# Mutating an antibody against a plant helical domain

The target is a bifunctional inhibitor/plant lipid transfer protein/seed storage helical domain-containing protein from the Ranunculaceae.

Target sequence: MAMVAIAMVGFFISNNQVLGQPGCSGDFGLLVEPCWNFVSKQGPMVRPSQECCSSVRSVNVGCVCKYMTDKDERVLSMQKIVYVAGFCGRPLAHGSRCGSYRVP

Starting antibody Fv: VH: QVQLQESGPGLVKPSETLSLTCTVSGYSITGRFGWNWIRQPFGKGLEWMGYIYYDGYTRFNPSLKNRVTISRDTSKNQFSLKLSSVTAADTAVYYCARLGILPGFDYWGQGTTVTVSS VL: DIQMTQSPSSLSASVGDRVTITCRASQDIYNLLNWYQQKPGKAPKLLIYYAYLLESGVPSRFSGSGSGTDYTFTISSLQPEDIATYFCQQGYSKPLTFGGGTKLEIK

Computed backbone of the complex, before any changes:
Amino acid sequence: MAMVAIAMVGFFISNNQVLGQPGCSGDFGLLVEPCWNFVSKQGPMVRPSQECCSSVRSVNVGCVCKYMTDKDERVLSMQKIVYVAGFCGRPLAHGSRCGSYRVP
Amino acid sequence: QVQLQESGPGLVKPSETLSLTCTVSGYSITGRFGWNWIRQPFGKGLEWMGYIYYDGYTRFNPSLKNRVTISRDTSKNQFSLKLSSVTAADTAVYYCARLGILPGFDYWGQGTTVTVSS
Amino acid sequence: DIQMTQSPSSLSASVGDRVTITCRASQDIYNLLNWYQQKPGKAPKLLIYYAYLLESGVPSRFSGSGSGTDYTFTISSLQPEDIATYFCQQGYSKPLTFGGGTKLEIK
């Protein structure tokens, strides 16, 4: 009981905070179609669409950043991800990391 | 190393429910990634059936969504497929596979053949 | 749904030949295109992701290119162990869809 139920126990989502559970909430696959053009290394940094921001607000971007791999960073710009998160109302904390990138 | 292995009955009668389980070792299905079912009729192409994501969120191919359920047992590190109301057209090799953010299927099970026959 | 049109459906070539397989998407997929090798009786194996990046352990004779809707898979010098069916797959939009496959034989 404790360990099964307790995968959730002691962890909570606050209004503005990343949940401290193992794993992350939300379907990160929901970000690909609406956001790819705003976060890939190809092309300039541009403001994300409303569709992208809607999807960004439905996931935990800090958690996305935590689980970035070297493979992901070959094609995704961490700088653009940080910019998009801020623009969409989910700014990442100053000094935190998104993959290998330190948030200014 | 990450390994995936399908299990379940190889023969299912028409109109019944096909039920398969994928056992994952070397990685927790709640850690990251999407956990997918993909099928391939003999000598034919591949069809994505759906996934359950690490957080429990599911998505299904619209052509199958009324018949497909994907669930998991995190204590056994397993996820399962149910396909209801099967017909001969559902005869195929069924694979489980892992999907990342760069959506490619990097680990596959060996596949299991399911035949729908009266 | 994004349809993936793969050609040719079958191909026969000699050891050492350069082999080219094409895949066309019904809309832009922004390089979210993968290539798989499937040997008889086996599961598919990921060779190339993001149109041109080699999966770990994949020989350098395999390569991918393209953009937009048109993508190409190349084997620079065909080897006997490359007998397989090859599939493309788009990862941009759900449902995830595969090309029809190209059966490669060595004559």

The site runs from Cys24 to Asn37 and from Tyr67 to Leu76, mixing hydrophobic side chains with charged ones. Antibody residues carry H: for the heavy chain or L: for the light, and unprefixed residues belong to the target. Numbering is sequential along each chain rather than by an antibody scheme.

All structures and binding outcomes here are computed, not measured. Each candidate is built on the current lead, the best design so far, and compared with it.

## L:Glu55Arg

L:Glu55, in CDR-L2, forms a salt bridge with Lys71. From what the model says, replacing it with arginine likely diminishes binding greatly, and the mutation is dropped.

No reliable complex emerges, so new contacts cannot be read. The likely cause is charge reversal: an attraction to Lys71 becomes a repulsion.

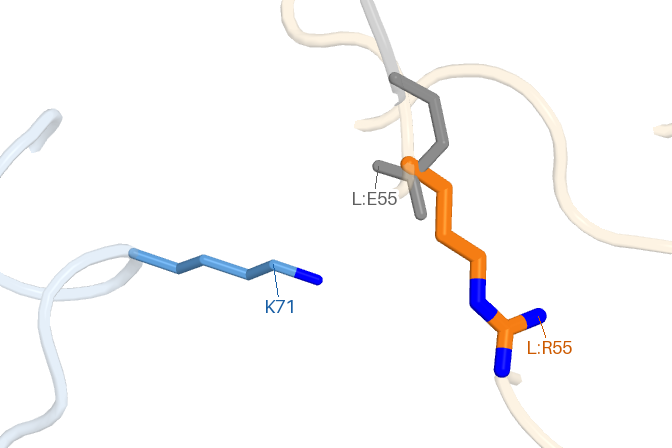
L:Glu55Arg beside Lys71, with the old side chain gray, the new one orange and target residues blue. Here and below, any dashes link polar atoms that lie close in one sampled model; the text counts only contacts that most of the models share.

## H:Leu102Phe and L:Tyr49Leu

H:Leu102, in CDR-H3, packs against Trp36 and Val75. Framework residue L:Tyr49 lies against Lys71 and hydrogen-bonds to Arg74. The pair is worth a look because it sharply impairs predicted binding, and neither mutation is kept.

The pose is uncertain. Leucine cannot make the tyrosine's hydrogen bond, and phenylalanine may crowd its neighbours, but either could be responsible.

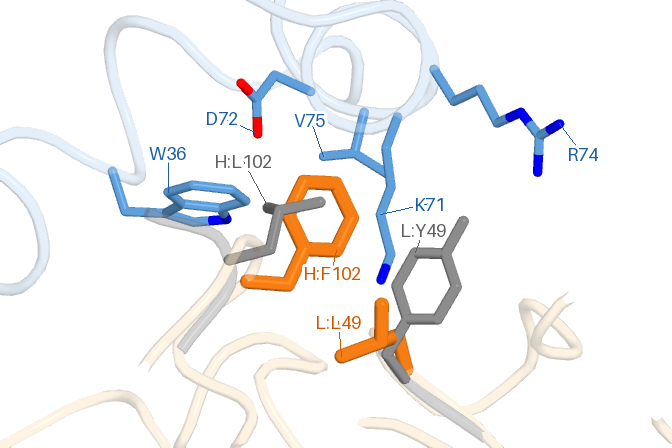
H:Leu102Phe and L:Tyr49Leu laid onto the earlier pose, with Trp36, Lys71, Arg74 and Val75.

## L:Tyr30Gln and L:Leu32Lys

In CDR-L1, L:Tyr30 rests on Trp36 and Asn37, and L:Leu32 also meets Trp36. With both mutations, predicted binding moves steeply downward, so the lead stands.

The model finds no dependable placement. Two contacts with the indole ring are handed to more polar side chains, and burying a lysine there would probably be costly.

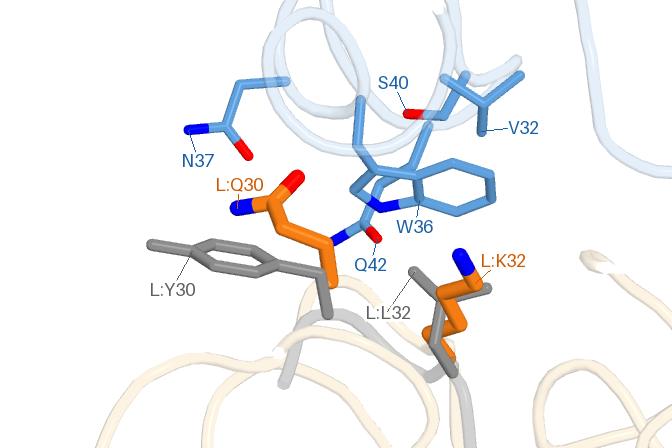
L:Tyr30Gln and L:Leu32Lys near Val32, Trp36 and Asn37.

## H:Arg59Gln, L:Leu53Val and L:Tyr92Ser

H:Arg59 in CDR-H2 grazes Asp27 and Leu30, while L:Leu53 in CDR-L2 brushes Arg74 and Val75. L:Tyr92 in CDR-L3 packs against Glu33 and hydrogen-bonds to its backbone. This variant is predicted to be a much weaker binder than the current lead and is discarded.

Its geometry is unresolved. Losing the tyrosine ring is a plausible cause, since that residue has the closest contact of the three, though nothing isolates it.

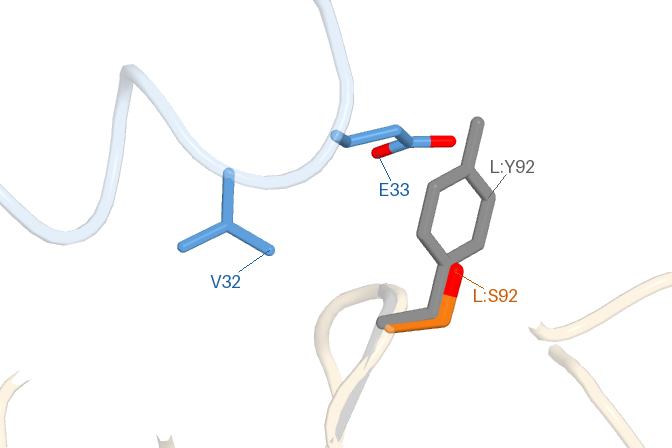
L:Tyr92Ser laid onto the earlier pose, beside Val32 and Glu33.

## L:Leu32Tyr

Here only L:Leu32, a partner of Trp36, changes. If the tyrosine variant is tested, it is expected to come out far behind the current lead, so leucine stays.

No trustworthy pose results. An aromatic ring can suit a tryptophan neighbour, but this position may lack room for one.

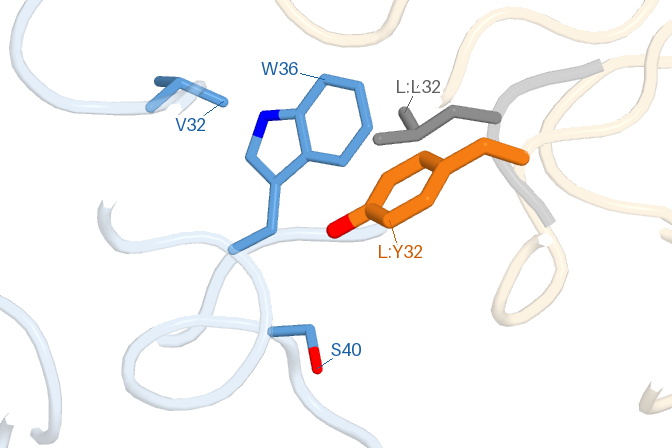
L:Leu32Tyr with Val32, Trp36 and Ser40.

## H:Ile101Thr and L:Leu53Arg

H:Ile101 in CDR-H3 lightly touches Val32 and Asp72, and L:Leu53 sits at the edge of Arg74 and Val75. The model suggests that these mutations greatly diminish binding, and both are rejected.

The complex is poorly defined. Threonine removes hydrophobic surface and arginine brings positive charge toward Arg74, either of which could matter.

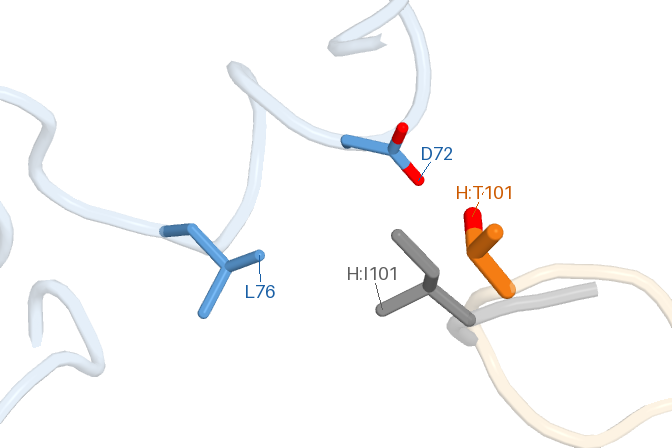
H:Ile101Thr laid onto the earlier pose, near Asp72 and Leu76.

## H:Tyr53Lys and L:Tyr30Phe

H:Tyr53 in CDR-H2 covers Asp27 and Phe28, while L:Tyr30 contacts Trp36 and Asn37. This candidate merits a look because it impairs computed binding, and the lead is unchanged.

Lysine might seem a natural partner for Asp27, yet no credible pose supports that pairing. Its effect cannot be separated from the loss of the light-chain hydroxyl.

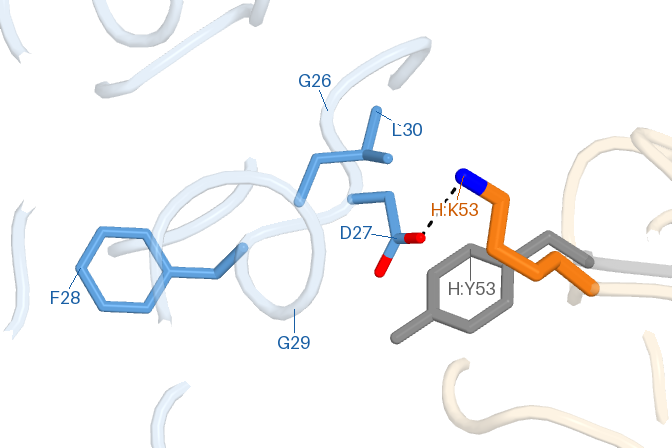
H:Tyr53Lys near Asp27, Phe28 and Leu30.

## H:Asp55Ser

H:Asp55, in CDR-H2, packs against Gly26 and hydrogen-bonds to its backbone. With serine here, the predicted direction of binding is upward, and this candidate becomes the current lead.

Serine retains a backbone hydrogen bond, and H:Arg59 now packs against Leu30. The gain plausibly comes from removing a negative charge near Asp27.

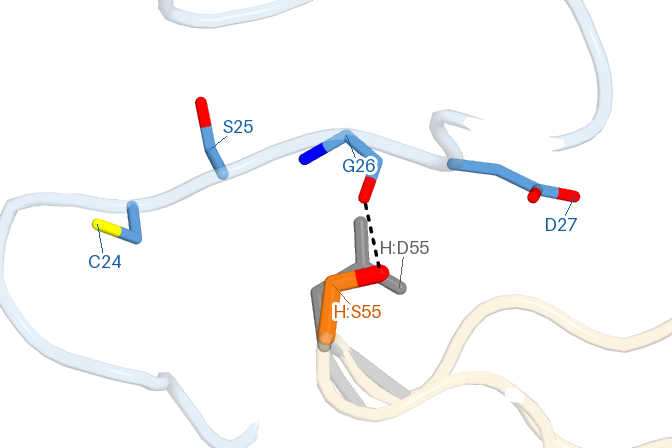
H:Asp55Ser with Cys24, Gly26 and Asp27, the old binder laid onto the new pose.

## L:Asn31Asp, L:Leu32Glu and L:Tyr92Asp

L:Asn31 in CDR-L1 just reaches Gln42, L:Leu32 packs against Trp36, and L:Tyr92 lies along Glu33. The triple variant is modelled as a far weaker binder than the current lead and is set aside.

No firm pose is found. One added carboxylate would face a hydrophobic ring and another an acidic residue, both probably poor matches.

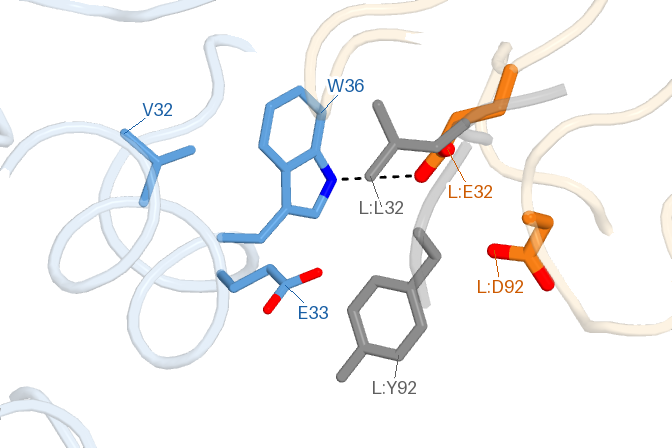
L:Leu32Glu and L:Tyr92Asp near Val32, Glu33 and Trp36.

## L:Tyr92Trp

This mutation enlarges the ring that L:Tyr92 presents to Glu33. The prediction is that, if tested, it would fall far behind the current lead, so it is not adopted.

The binding mode is uncertain. Aromatic character alone seems insufficient, perhaps because the indole is too bulky.

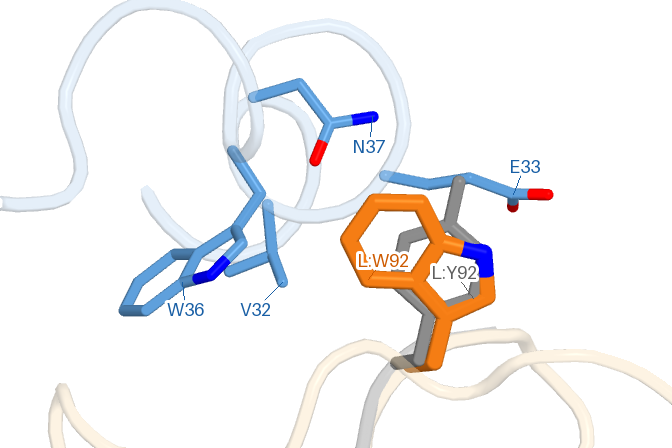
L:Tyr92Trp laid onto the earlier pose, with Val32, Glu33, Trp36 and Asn37.

## H:Tyr54Leu, H:Tyr57Ser and L:Tyr92Phe

In CDR-H2, H:Tyr54 packs against Cys24 and Phe28, and H:Tyr57 against Asp27 and Leu30. L:Tyr92 contacts Glu33. According to the model, these mutations together likely enhance binding, and all three enter the new lead.

H:Leu54 still meets Cys24, H:Ser57 only skims Asp27, and L:Phe92 preserves the Glu33 contact. The hydroxyl at L:92 thus appears dispensable. The contacts do not explain the gain, and no single mutation can take credit.

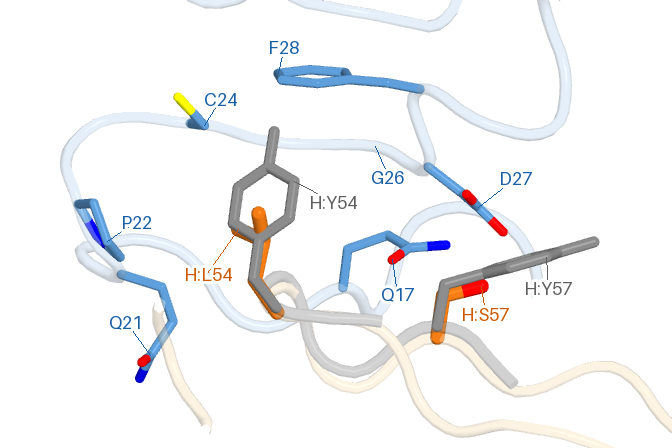
H:Tyr54Leu and H:Tyr57Ser near Cys24, Gly26, Asp27 and Phe28.

## L:Leu32Val

This mutation shortens L:Leu32, against Trp36, while keeping it aliphatic. It is instructive because even this modest change impairs predicted binding, and leucine is retained.

Valine still reaches Trp36, but the pose shifts: H:Leu102 gains contact with Trp36 and H:Ile101 loses Val32. With tyrosine also disfavored, the position seems to need leucine's size and shape.

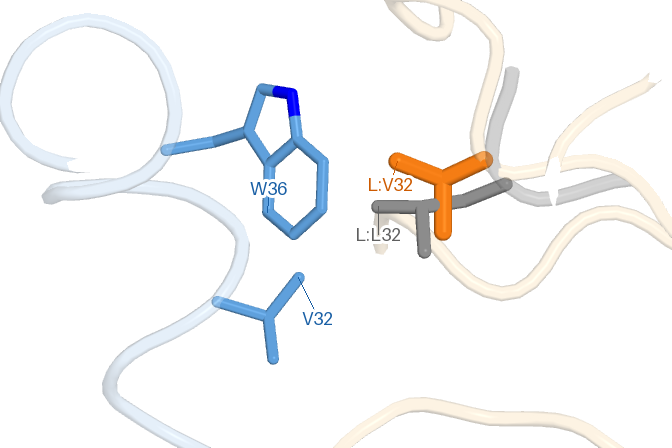
L:Leu32Val beside Val32 and Trp36.

## H:Leu54Phe and H:Ile101Phe

In the current lead, H:Leu54 touches Cys24, and H:Ile101 packs against Phe28 and Val32. With phenylalanine at both, predicted binding shows no clear movement, and neither is carried forward.

H:Phe54 meets Phe28 and Tyr67, while H:Phe101 reaches Phe28, Met68, Asp72 and Leu76. Elsewhere, H:Ser57 hydrogen-bonds to the Gly26 backbone, H:Arg59 forms a salt bridge with Asp27, and H:Leu102 meets Trp36. The rings apparently fit, but added contacts need not mean a better interface.

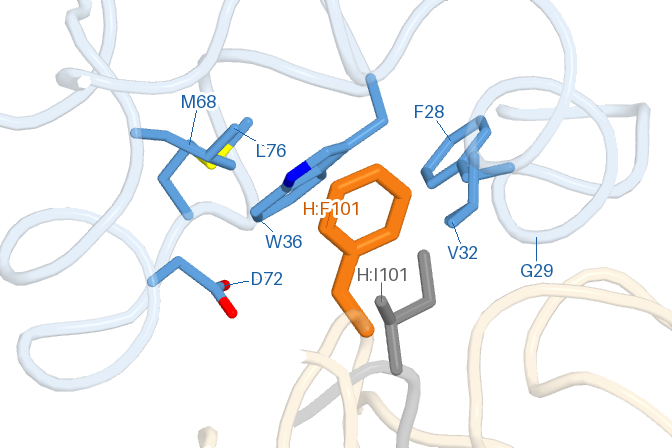
H:Ile101Phe among Phe28, Val32, Met68, Asp72 and Leu76.

## H:Gly104Glu and L:Tyr30Lys

H:Gly104 in CDR-H3 has no steady contact with the target, and L:Tyr30 now packs against Asn37. This variant is predicted to be a stronger binder than the current lead and replaces it.

H:Glu104 lies against Lys71 and forms a salt bridge with it, while L:Lys30 only brushes Trp36 and Asn37. The pose shifts, so that H:Ile101 trades Val32 for Asp72, H:Leu102 gains Leu76, and H:Pro103 meets Val32. The new charge pair is an attractive explanation, although neither mutation is tried alone.

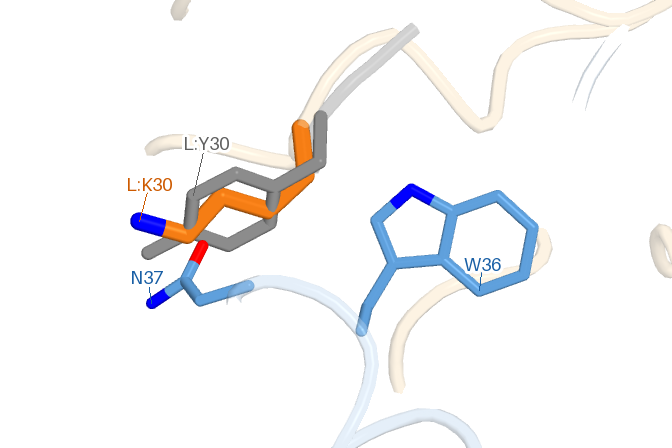
L:Tyr30Lys beside Trp36 and Asn37.

## H:Glu104Asp and L:Leu53Tyr

H:Glu104 packs and pairs with Lys71, and L:Leu53 now rests against Arg74. If tested, this candidate is expected to finish about level with the current lead, which stays in place.

Aspartate keeps the salt bridge without the packing. L:Tyr53 covers Arg74 and Val75, and H:Leu54 loses a contact with Phe28. Charge may matter more than length at H:104, or small gains and losses may cancel.

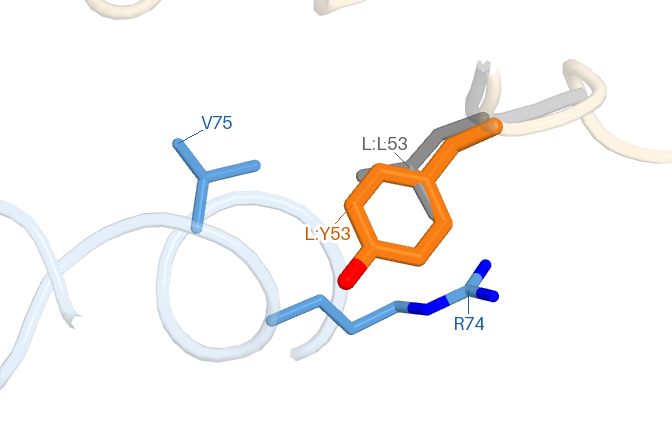
L:Leu53Tyr with Arg74 and Val75.

## L:Tyr50Arg

L:Tyr50 in CDR-L2 packs against both Trp36 and Val75. From what the model says, arginine likely diminishes binding severely, so tyrosine remains.

Arginine keeps Trp36 but misses Val75. Although H:Ile101 gains Phe28, packing is lost between H:Tyr51 and Asp27, H:Ser55 and Gly26, and H:Leu102 and Asp72. A neutral ring probably suits this hydrophobic patch better and helps seat the whole antibody.

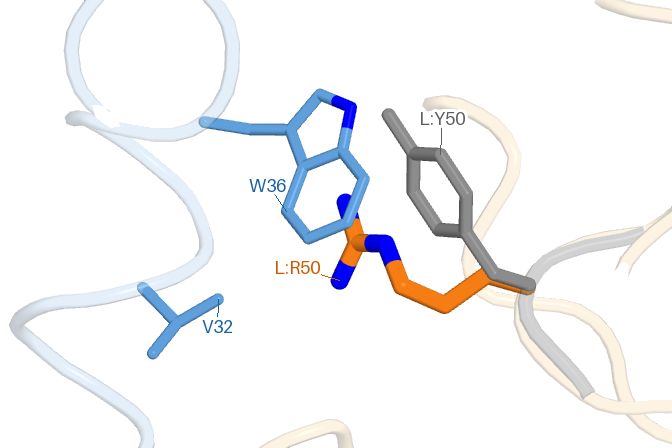
L:Tyr50Arg near Val32 and Trp36, the old binder laid onto the new pose.

## H:Tyr53Gly and H:Ser55Gly

H:Tyr53 covers Asp27 and Phe28, and H:Ser55 rests on Gly26. The pair deserves a look because removing both side chains hardly moves predicted binding. The lead is retained.

H:Gly53 makes no lasting contact, but H:Gly55 forms a backbone-to-backbone hydrogen bond with Cys24. H:Leu54 gains Tyr67, and H:Ser57 bonds to the Gly26 backbone. A more flexible loop may compensate for the missing ring, so the earlier setback with H:Tyr53Lys need not reflect loss of tyrosine.

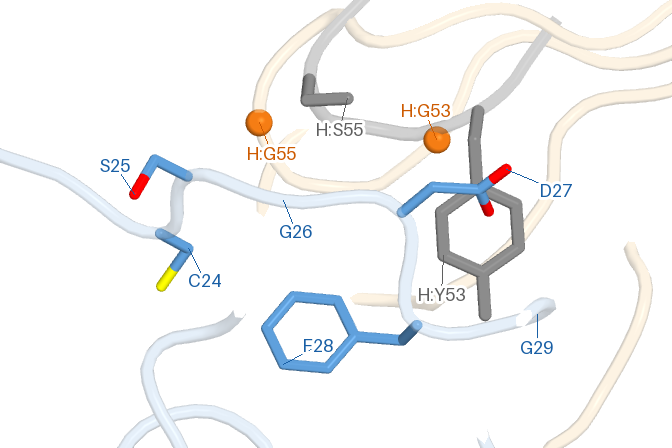
H:Tyr53Gly and H:Ser55Gly near Cys24, Gly26, Asp27 and Phe28.

## The resulting design

The best design carries H:Tyr54Leu, H:Asp55Ser, H:Tyr57Ser, H:Gly104Glu, L:Tyr30Lys and L:Tyr92Phe. It is predicted to bind far better than the starting antibody, with a confidently modelled interface.

Final sequence: VH: QVQLQESGPGLVKPSETLSLTCTVSGYSITGRFGWNWIRQPFGKGLEWMGYIYLSGSTRFNPSLKNRVTISRDTSKNQFSLKLSSVTAADTAVYYCARLGILPEFDYWGQGTTVTVSS VL: DIQMTQSPSSLSASVGDRVTITCRASQDIKNLLNWYQQKPGKAPKLLIYYAYLLESGVPSRFSGSGSGTDYTFTISSLQPEDIATYFCQQGFSKPLTFGGGTKLEIK

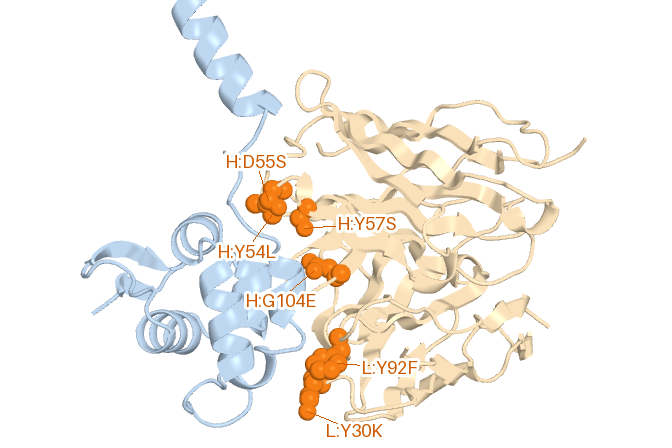
The final complex, with the target pale blue, the binder pale orange and side chains that differ from the start as orange spheres.

## What this target wants

Around Trp36 and Val75, the predictions favor closely fitted, uncharged side chains: leucine at L:32 and tyrosine at L:50. Neighbouring H:Leu102 packs against Val75 and Leu76. At Lys71 they favor acidic partners, with glutamate at L:55 and glutamate or aspartate at H:104, while L:Tyr49 lies alongside and bonds to Arg74.

Against Glu33, they favor a six-membered ring at L:92. The final model also keeps several polar contacts that no candidate tests: H:Arg32 with Asp72 and the Tyr67 backbone, H:Tyr51 with Asp27, L:Ser93 with Glu33, and L:Lys94 with the Gly29 backbone. CDR-H2 is more forgiving, accepting smaller side chains and favoring a small neutral residue at H:55.

The predictions argue against arginine at L:50 or L:55, tryptophan at L:92, and changing the size or charge of L:32. Candidates that put a carboxylate near Asp27 or Glu33 also compare poorly, though only the H:55 case is isolated.